Mutating a nanobody against an Akkermansia repeat protein

The target was a tetratricopeptide repeat protein, or possibly one domain of it, from Akkermansia sp. NBRC 115031. The site lay mostly on its helices and mixed aromatic side chains with charged and polar ones.

Target sequence: RAATLGDPEAQFEIANTFQSIGDRKSAVTWLMKAAEQGFTRAQVNLGYCYETGDGVAKDLDKSAEWYNKAANLGNGEAKYLLDKLKERQR

Starting nanobody: EVQLVESGGGLVQPGGSLRLSCVGSGRGVRLGASGWYRQAPGQEPEFLARIETDDSTYYADSVKGRFTISRDLAKSTVYLQMDYLKPEDTAVYYCNAIILPQNYMAWGQGTQVTVSS

Here is the predicted structure of the unmutated complex.
Amino acid sequence: RAATLGDPEAQFEIANTFQSIGDRKSAVTWLMKAAEQGFTRAQVNLGYCYETGDGVAKDLDKSAEWYNKAANLGNGEAKYLLDKLKERQR
Amino acid sequence: EVQLVESGGGLVQPGGSLRLSCVGSGRGVRLGASGWYRQAPGQEPEFLARIETDDSTYYADSVKGRFTISRDLAKSTVYLQMDYLKPEDTAVYYCNAIILPQNYMAWGQGTQVTVSS
Repeated sequence: RAATLGDPEAQFEIANTFQSIGDRKSAVTWLMKAAEQGFTRAQVNLGYCYETGDGVAKDLDKSAEWYNKAANLGNGEAKYLLDKLKERQR
Repeated sequence: EVQLVESGGGLVQPGGSLRLSCVGSGRGVRLGASGWYRQAPGQEPEFLARIETDDSTYYADSVKGRFTISRDLAKSTVYLQMDYLKPEDTAVYYCNAIILPQNYMAWGQGTQVTVSS
């Protein structure tokens, strides 16, 4: 259980649980913990939260930052999402 | 509570085919843009395919021409058809999708695909 609290995959699963019950702020809190450890799926989800204003105030710059971090770690979905976000901002 | 549930995994011989399903459960759940990932033991997670709300599709080079993403919105289901399977395709396969009307990205827990003689 102590390993679960520090494990980015476990933090991501906790975030998913809060999302499923509609606690958007708690979900973002746990997404942030996992994303800061480089868990790319959490980084993608956090980028989407900022893009849409889900659990945080909408912030397209922060969205792009998180997508870019995941893309730099090799996440192809994040690269695609970042490119689409940049197209919208032209 | 909304869950994405993958199914259709299993053991298949090289050259074979599998069709994975990802079903969104929950009252009133609709799936938006959706995708598939995989993670093999000791490897980084790999993005495979994405289907957008307008049905535009995008594929990683490693699976282009062999894998096809599709969906049935009435069934809240996203599919991954995998043809010409190779041992290197052995992995746990995960789906993701935007959950509507809540508008957040959810991930499934994965289904094992093993390609072995």

Every structure and binding verdict here was predicted by computer, and none was measured. Residues are numbered sequentially along each chain, without an antibody numbering scheme.

At the start, the nanobody's CDR3 loop lay against the target's Gln19, Arg24, Val44, Asn45 and Tyr48. Its CDR2 loop met the target's Glu77 and Tyr80, and its framework reached Glu77, Phe12 and Arg41. Each round mutated the reference, the best design so far, and was judged against it. All mutated positions belong to the nanobody.

Round 1 paired Glu52Asp in CDR2 with Asn103Trp in CDR3, and the model rated the variant far less likely to bind. No reliable complex emerged. Glu52 had hydrogen-bonded to the target's Tyr80, and Asn103 to its Tyr48. A bulky indole may have been a poor substitute for the small amide, though either mutation could have been responsible.

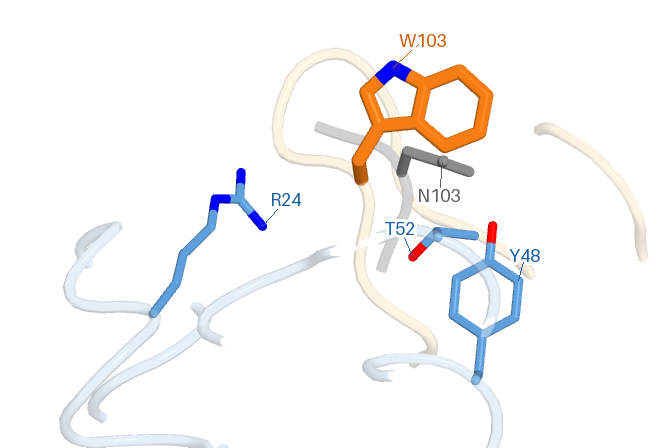
Asn103Trp near the target's Arg24, Tyr48 and Thr52, with the old side chain gray, the new one orange and target residues blue. The close-ups each come from a single predicted structure, whose polar contacts are dashed; the discussion ignores those that don't recur across predictions.

Round 2 combined Gly28Asn, Ile98Val and Met105Arg, and the result was more likely to bind, by the model. Position 28, in CDR1, made no lasting contact before or after, and Val98 rested on the target's Tyr48 as isoleucine had. Arg105 gave up methionine's contact with the target's Val44 but still lay along Asn45 and Tyr48, hydrogen-bonded to Asn45 and added a salt bridge to Glu77. Arginine's long stem and charged tip plausibly suited an aromatic ring beside an acid. The framework gained contacts with the target's Phe39 and Arg41, while the nanobody's Asn96 and Gln102 lost hydrogen bonds. All three mutations entered the reference.

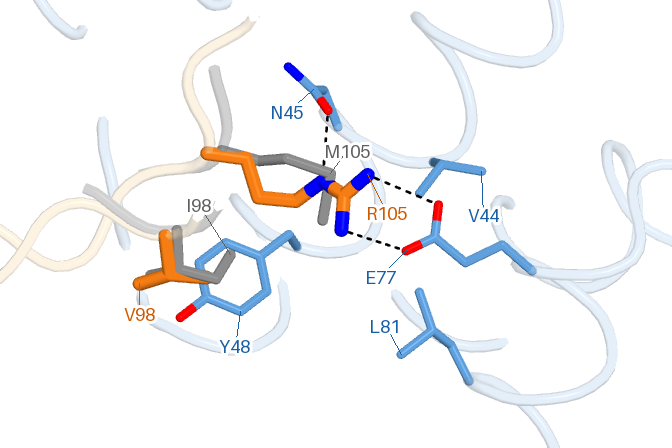
Met105Arg and Ile98Val with the target's Val44, Asn45, Tyr48, Glu77 and Leu81.

Round 3 tried Tyr58Lys and Val98Trp, which made predicted binding far less likely. The model could not place this variant with confidence. Tyr58 had leaned on the target's Tyr80 and Val98 on its Tyr48, so a charge at the first contact or crowding at the second might explain the loss.

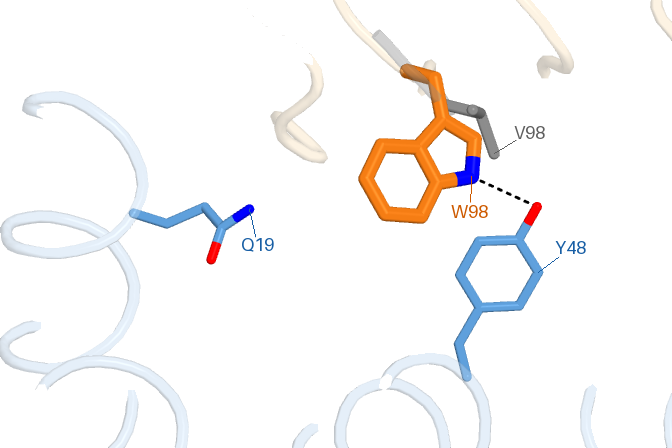
Val98Trp beside the target's Gln19 and Tyr48.

In round 4, Val98Ile, Gln102Gly and Arg105Met gave a design the model judged far less likely to bind. Ile98 still touched the target's Tyr48, and Gly102 made a backbone hydrogen bond to Arg24, which glutamine had only grazed. Met105 recovered the target's Val44 but could not form the salt bridge to Glu77, and some framework packing disappeared. The recovered contacts apparently did not make up for these losses.

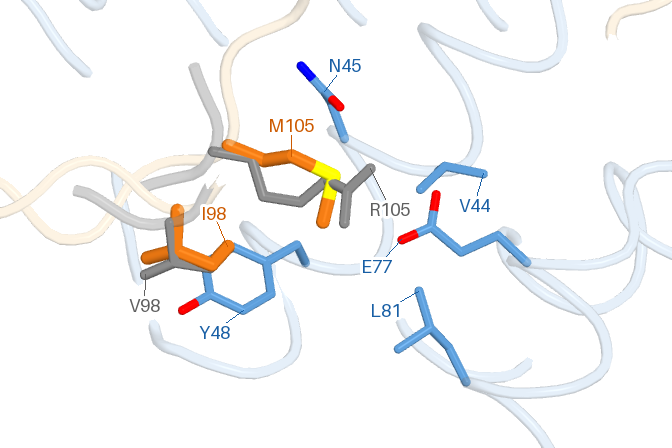
Arg105Met and Val98Ile among the target's Val44, Asn45, Tyr48, Glu77 and Leu81.

Round 5 introduced Ser34Ala and Glu52Asp, and the modelled likelihood of binding stayed about the same. Position 34, in CDR1, had no persistent contact in either form. Asp52, though one carbon shorter, kept both the hydrogen bond and the packing with the target's Tyr80. This suggested that tryptophan had been the problem in round 1. The reference was unchanged.

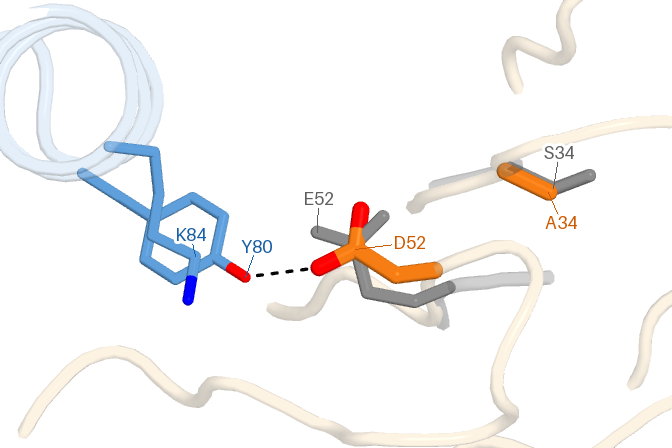
Glu52Asp and Ser34Ala, with the target's Tyr80 and Lys84.

Round 6 put Glu52Asp together with Gln102Gly, leaving the nanobody about as likely to bind, by the model. Asp52 again held the target's Tyr80, and Gly102, like glutamine, only brushed Arg24. The framework's Tyr94 lost touch with the target's Arg41. The glutamine side chain seemed to contribute little, but neither mutation was kept.

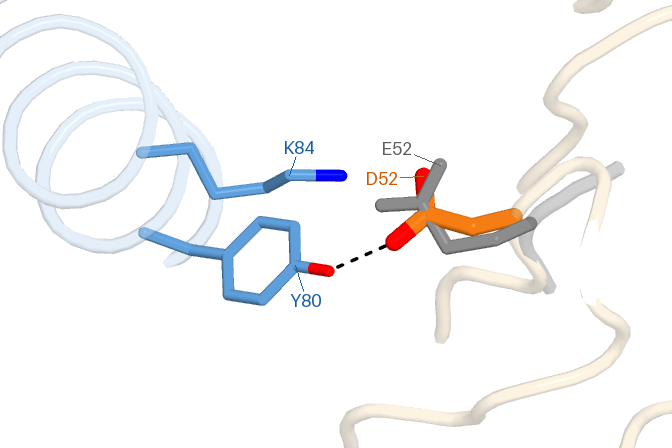
Glu52Asp next to the target's Tyr80 and Lys84.

Round 7 made Tyr58Ile and Tyr104Trp, with no real change in the predicted chance of binding. Ile58 took over the contact with the target's Tyr80, so an aromatic ring did not appear essential at 58. Trp104 stayed on the target's Gln19 and exchanged Arg24 for Ser20. Arg105 gained a backbone hydrogen bond to the target's Asn45, while Tyr94 again left Arg41. The reference stood.

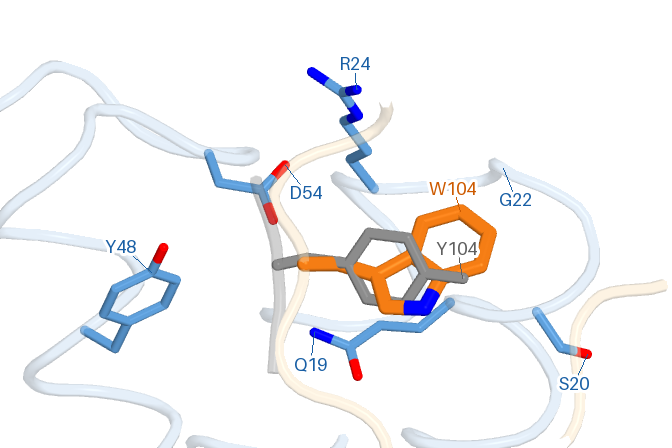
Tyr104Trp with the target's Gln19, Ser20, Gly22, Arg24, Tyr48 and Asp54.

With Arg50Lys and Arg105Val, round 8 was less likely to bind, according to the model. Lys50, in CDR2, preserved arginine's salt bridge to the target's Glu77 and its packing on Tyr80. Val105 still touched the target's Asn45 and Tyr48, but its short, nonpolar side chain offered neither the hydrogen bond nor the salt bridge. Framework contacts thinned too. Position 105 was the likelier cause, although lysine was not tested alone.

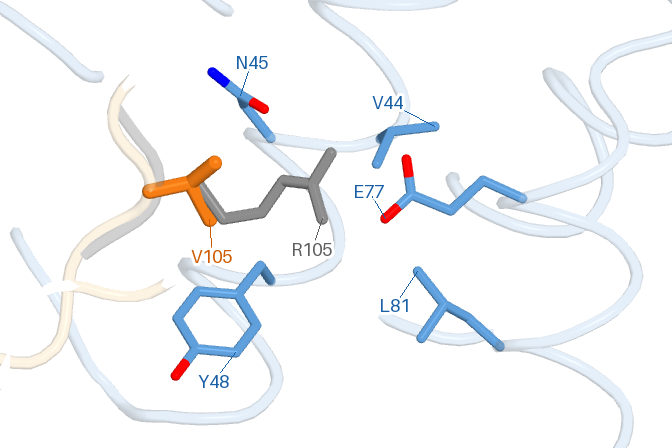
Arg105Val facing the target's Val44, Asn45, Tyr48, Glu77 and Leu81.

Round 9 brought Arg50Ser, Glu52Ile and Arg105Lys, and the model found binding far less likely. It gave no dependable arrangement of the two proteins. Serine removed a charge that had paired with the target's Glu77, and isoleucine removed the group that had hydrogen-bonded to Tyr80. Lysine kept the charge at 105, but its own effect could not be separated.

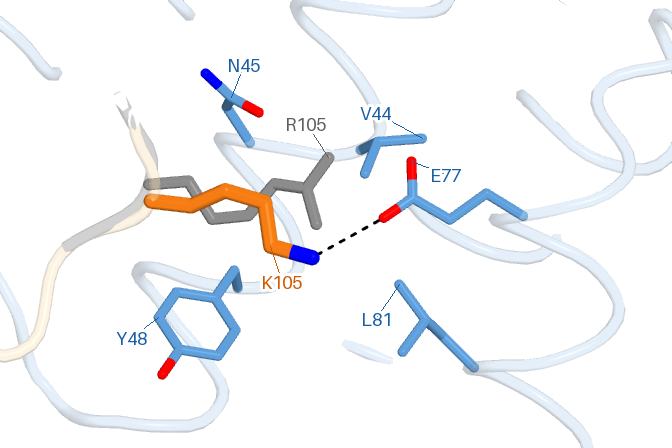
Arg105Lys with the target's Val44, Asn45, Tyr48, Glu77 and Leu81.

Round 10 applied Val98Ile and Arg105Met, and the variant came out less likely to bind in the prediction. Ile98 kept the target's Tyr48, and Met105 packed on Val44 and Tyr48, but the salt bridge from 105 to Glu77 went, along with framework contacts to Phe39 and Arg41. Because Asn28 remained, the gain in round 2 probably owed much to the CDR3 pair. The contacts did not clearly explain why round 4, which added Gly102, fell further.

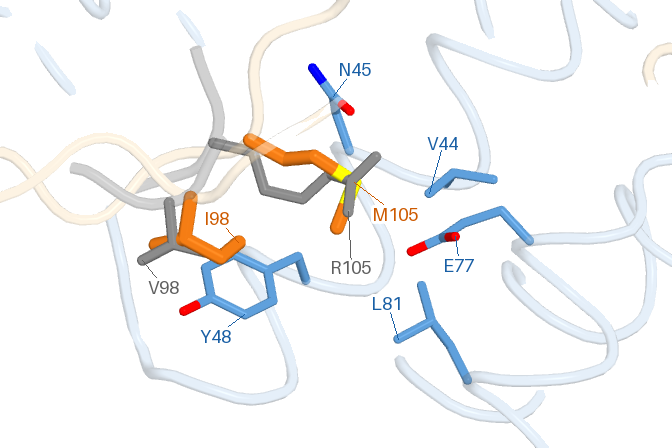
Arg105Met and Val98Ile near the target's Val44, Asn45, Tyr48, Glu77 and Leu81.

Round 11 tested Arg50Gln, Val98Pro and Tyr104Met, a set the model considered far less likely to bind. No trustworthy complex was obtained. Neutral glutamine could not replace the salt bridge to the target's Glu77, and proline may have distorted CDR3 where it met Tyr48. Methionine's effect, at a position that had touched the target's Gln19 and Arg24, remained unknown.

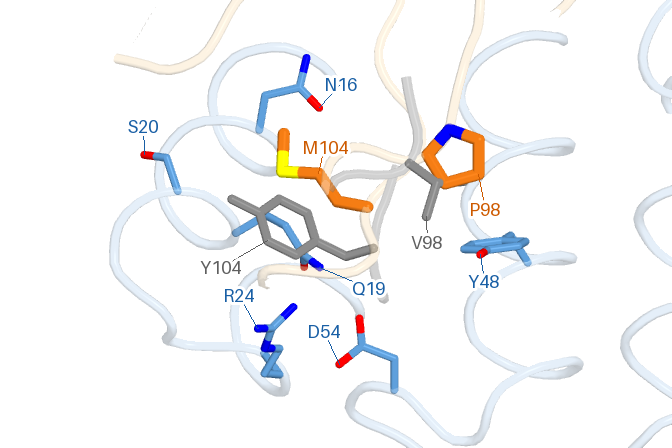
Tyr104Met and Val98Pro with the target's Asn16, Gln19, Ser20, Arg24, Tyr48 and Asp54.

Round 12 joined Glu52Asp to Tyr58Leu, and the design became more likely to bind, by the model. Both new side chains packed on the target's Tyr80, and Asp52 retained the hydrogen bond. In CDR3, Arg105 gained backbone hydrogen bonds to the target's Gln19 and Asn45. Since Asp52 had appeared in two neutral rounds, leucine or the pairing probably mattered, perhaps by letting the nanobody settle differently. Both mutations were carried forward.

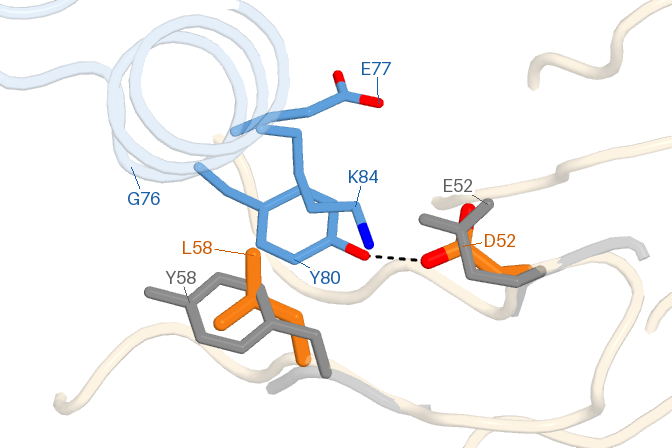
Glu52Asp and Tyr58Leu beside the target's Gly76, Glu77, Tyr80 and Lys84.

Round 13 made Arg50Gln, Asp52Phe and Asn96Met, after which modelled binding was far less likely. The nanobody's placement became uncertain. As in round 9, the mutations removed both the charge facing the target's Glu77 and the hydrogen-bond partner of its Tyr80. Asn96, in CDR3, had been only marginally in contact with Glu77, but methionine could have added crowding there.

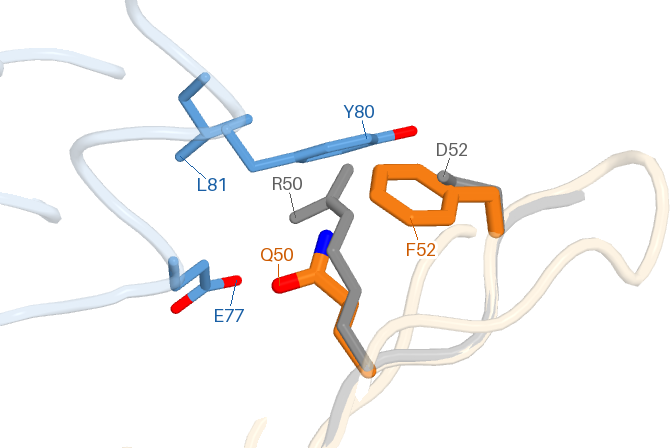
Arg50Gln and Asp52Phe, laid onto the earlier design's pose, with the target's Glu77, Tyr80 and Leu81.

In round 14, Thr53Gly and Tyr104Leu produced a nanobody that the model rated more likely to bind. Position 53, in CDR2, had no stable target contact before or after. Leu104 let go of the target's Gln19 but stayed against Arg24, and Asn103 gained a backbone hydrogen bond to Tyr48. The smaller side chain may have let CDR3 sit better, or glycine may have relaxed CDR2. Both joined the reference.

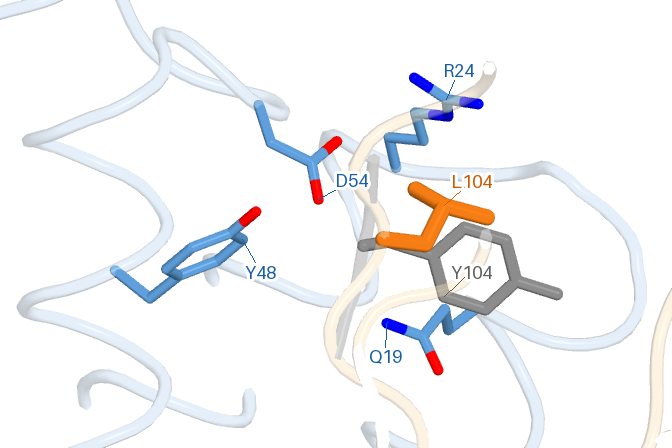
Tyr104Leu among the target's Gln19, Arg24, Tyr48 and Asp54.

Round 15 paired Leu58Val with Gln102Pro and was far less likely to bind, by the model. There was no convincing complex to inspect. Valine may have been too short to reach the target's Tyr80. Alternatively, although Gln102 scarcely met the target's Arg24 and glycine had been tolerated there in round 6, proline may have forced an unsuitable bend on CDR3.

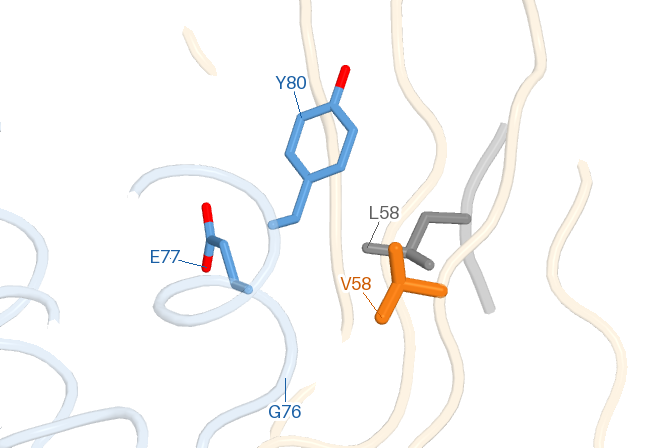
Leu58Val near the target's Gly76, Glu77 and Tyr80.

Round 16 introduced Leu58Arg and Asn103Asp, and the prediction shifted to far less likely to bind. The model settled on no clear binding position. Arginine put a charge on the nonpolar contact with the target's Tyr80, much as lysine had in round 3. Aspartate kept asparagine's size but added a charge and lost the amide's hydrogen-bond donor, which may have upset the contact with the target's Tyr48.

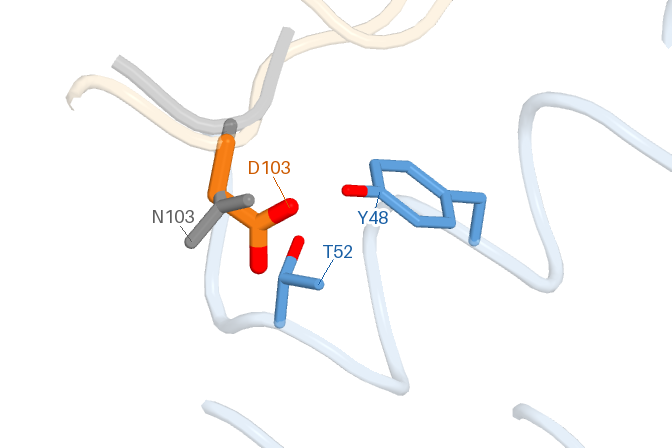
Asn103Asp, laid onto the earlier design's pose, with the target's Tyr48 and Thr52.

Round 17 combined Val98Pro, Asn103Asp and Arg105His, which the model scored as far less likely to bind. Again the complex was too uncertain to read. All three original residues had touched the target's Tyr48, and histidine, shorter and mostly uncharged, was unlikely to reproduce arginine's salt bridge to Glu77. No single mutation could be blamed.

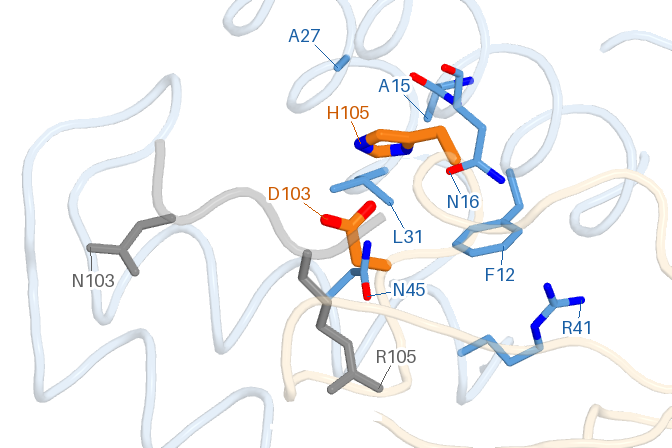
Arg105His and Asn103Asp, laid onto the earlier design's pose, with the target's Phe12, Ala15, Asn16, Ala27, Leu31, Arg41 and Asn45.

The best design was the one from round 14, carrying Gly28Asn, Glu52Asp, Thr53Gly, Tyr58Leu, Ile98Val, Tyr104Leu and Met105Arg. By the model, it was far more likely to bind than the starting nanobody, and its interface was predicted with confidence.

Final nanobody: EVQLVESGGGLVQPGGSLRLSCVGSGRNVRLGASGWYRQAPGQEPEFLARIDGDDSTLYADSVKGRFTISRDLAKSTVYLQMDYLKPEDTAVYYCNAVILPQNLRAWGQGTQVTVSS

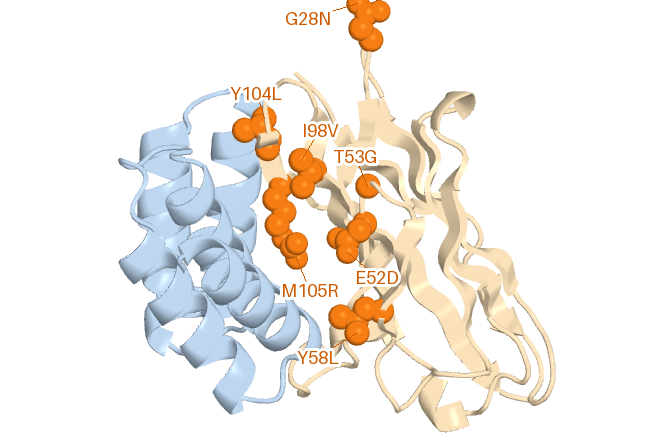
The whole final complex, with the target pale blue, the nanobody pale orange and side chains that differ from the start as orange spheres.

Overall, the predictions favored positive charges at nanobody positions 50 and 105 around the target's Glu77, with Arg105 also engaging Asn45 and Tyr48. At the target's Tyr80, they favored an acid at 52 and an uncharged, hydrophobic side chain at 58, with leucine in the best design. Around the target's Tyr48 they favored compact Val98 and the amide of Asn103, with Leu104 against Arg24. The nanobody's unmutated framework supplied the rest, notably Tyr37 and Phe47 at the target's Glu77, Pro45 at Phe39 and Arg41, and Trp107 at Phe12, Arg41 and Asn45.

The changes to avoid, each seen only alongside other mutations, were loss of the charge at 50 or 105, a hydrophobic residue at 52, a positive charge at 58, tryptophan at 98 or 103, aspartate at 103, and proline at 98 or 102. The modelled interface did best with its salt bridges intact and modestly sized side chains fitted around the target's two tyrosines.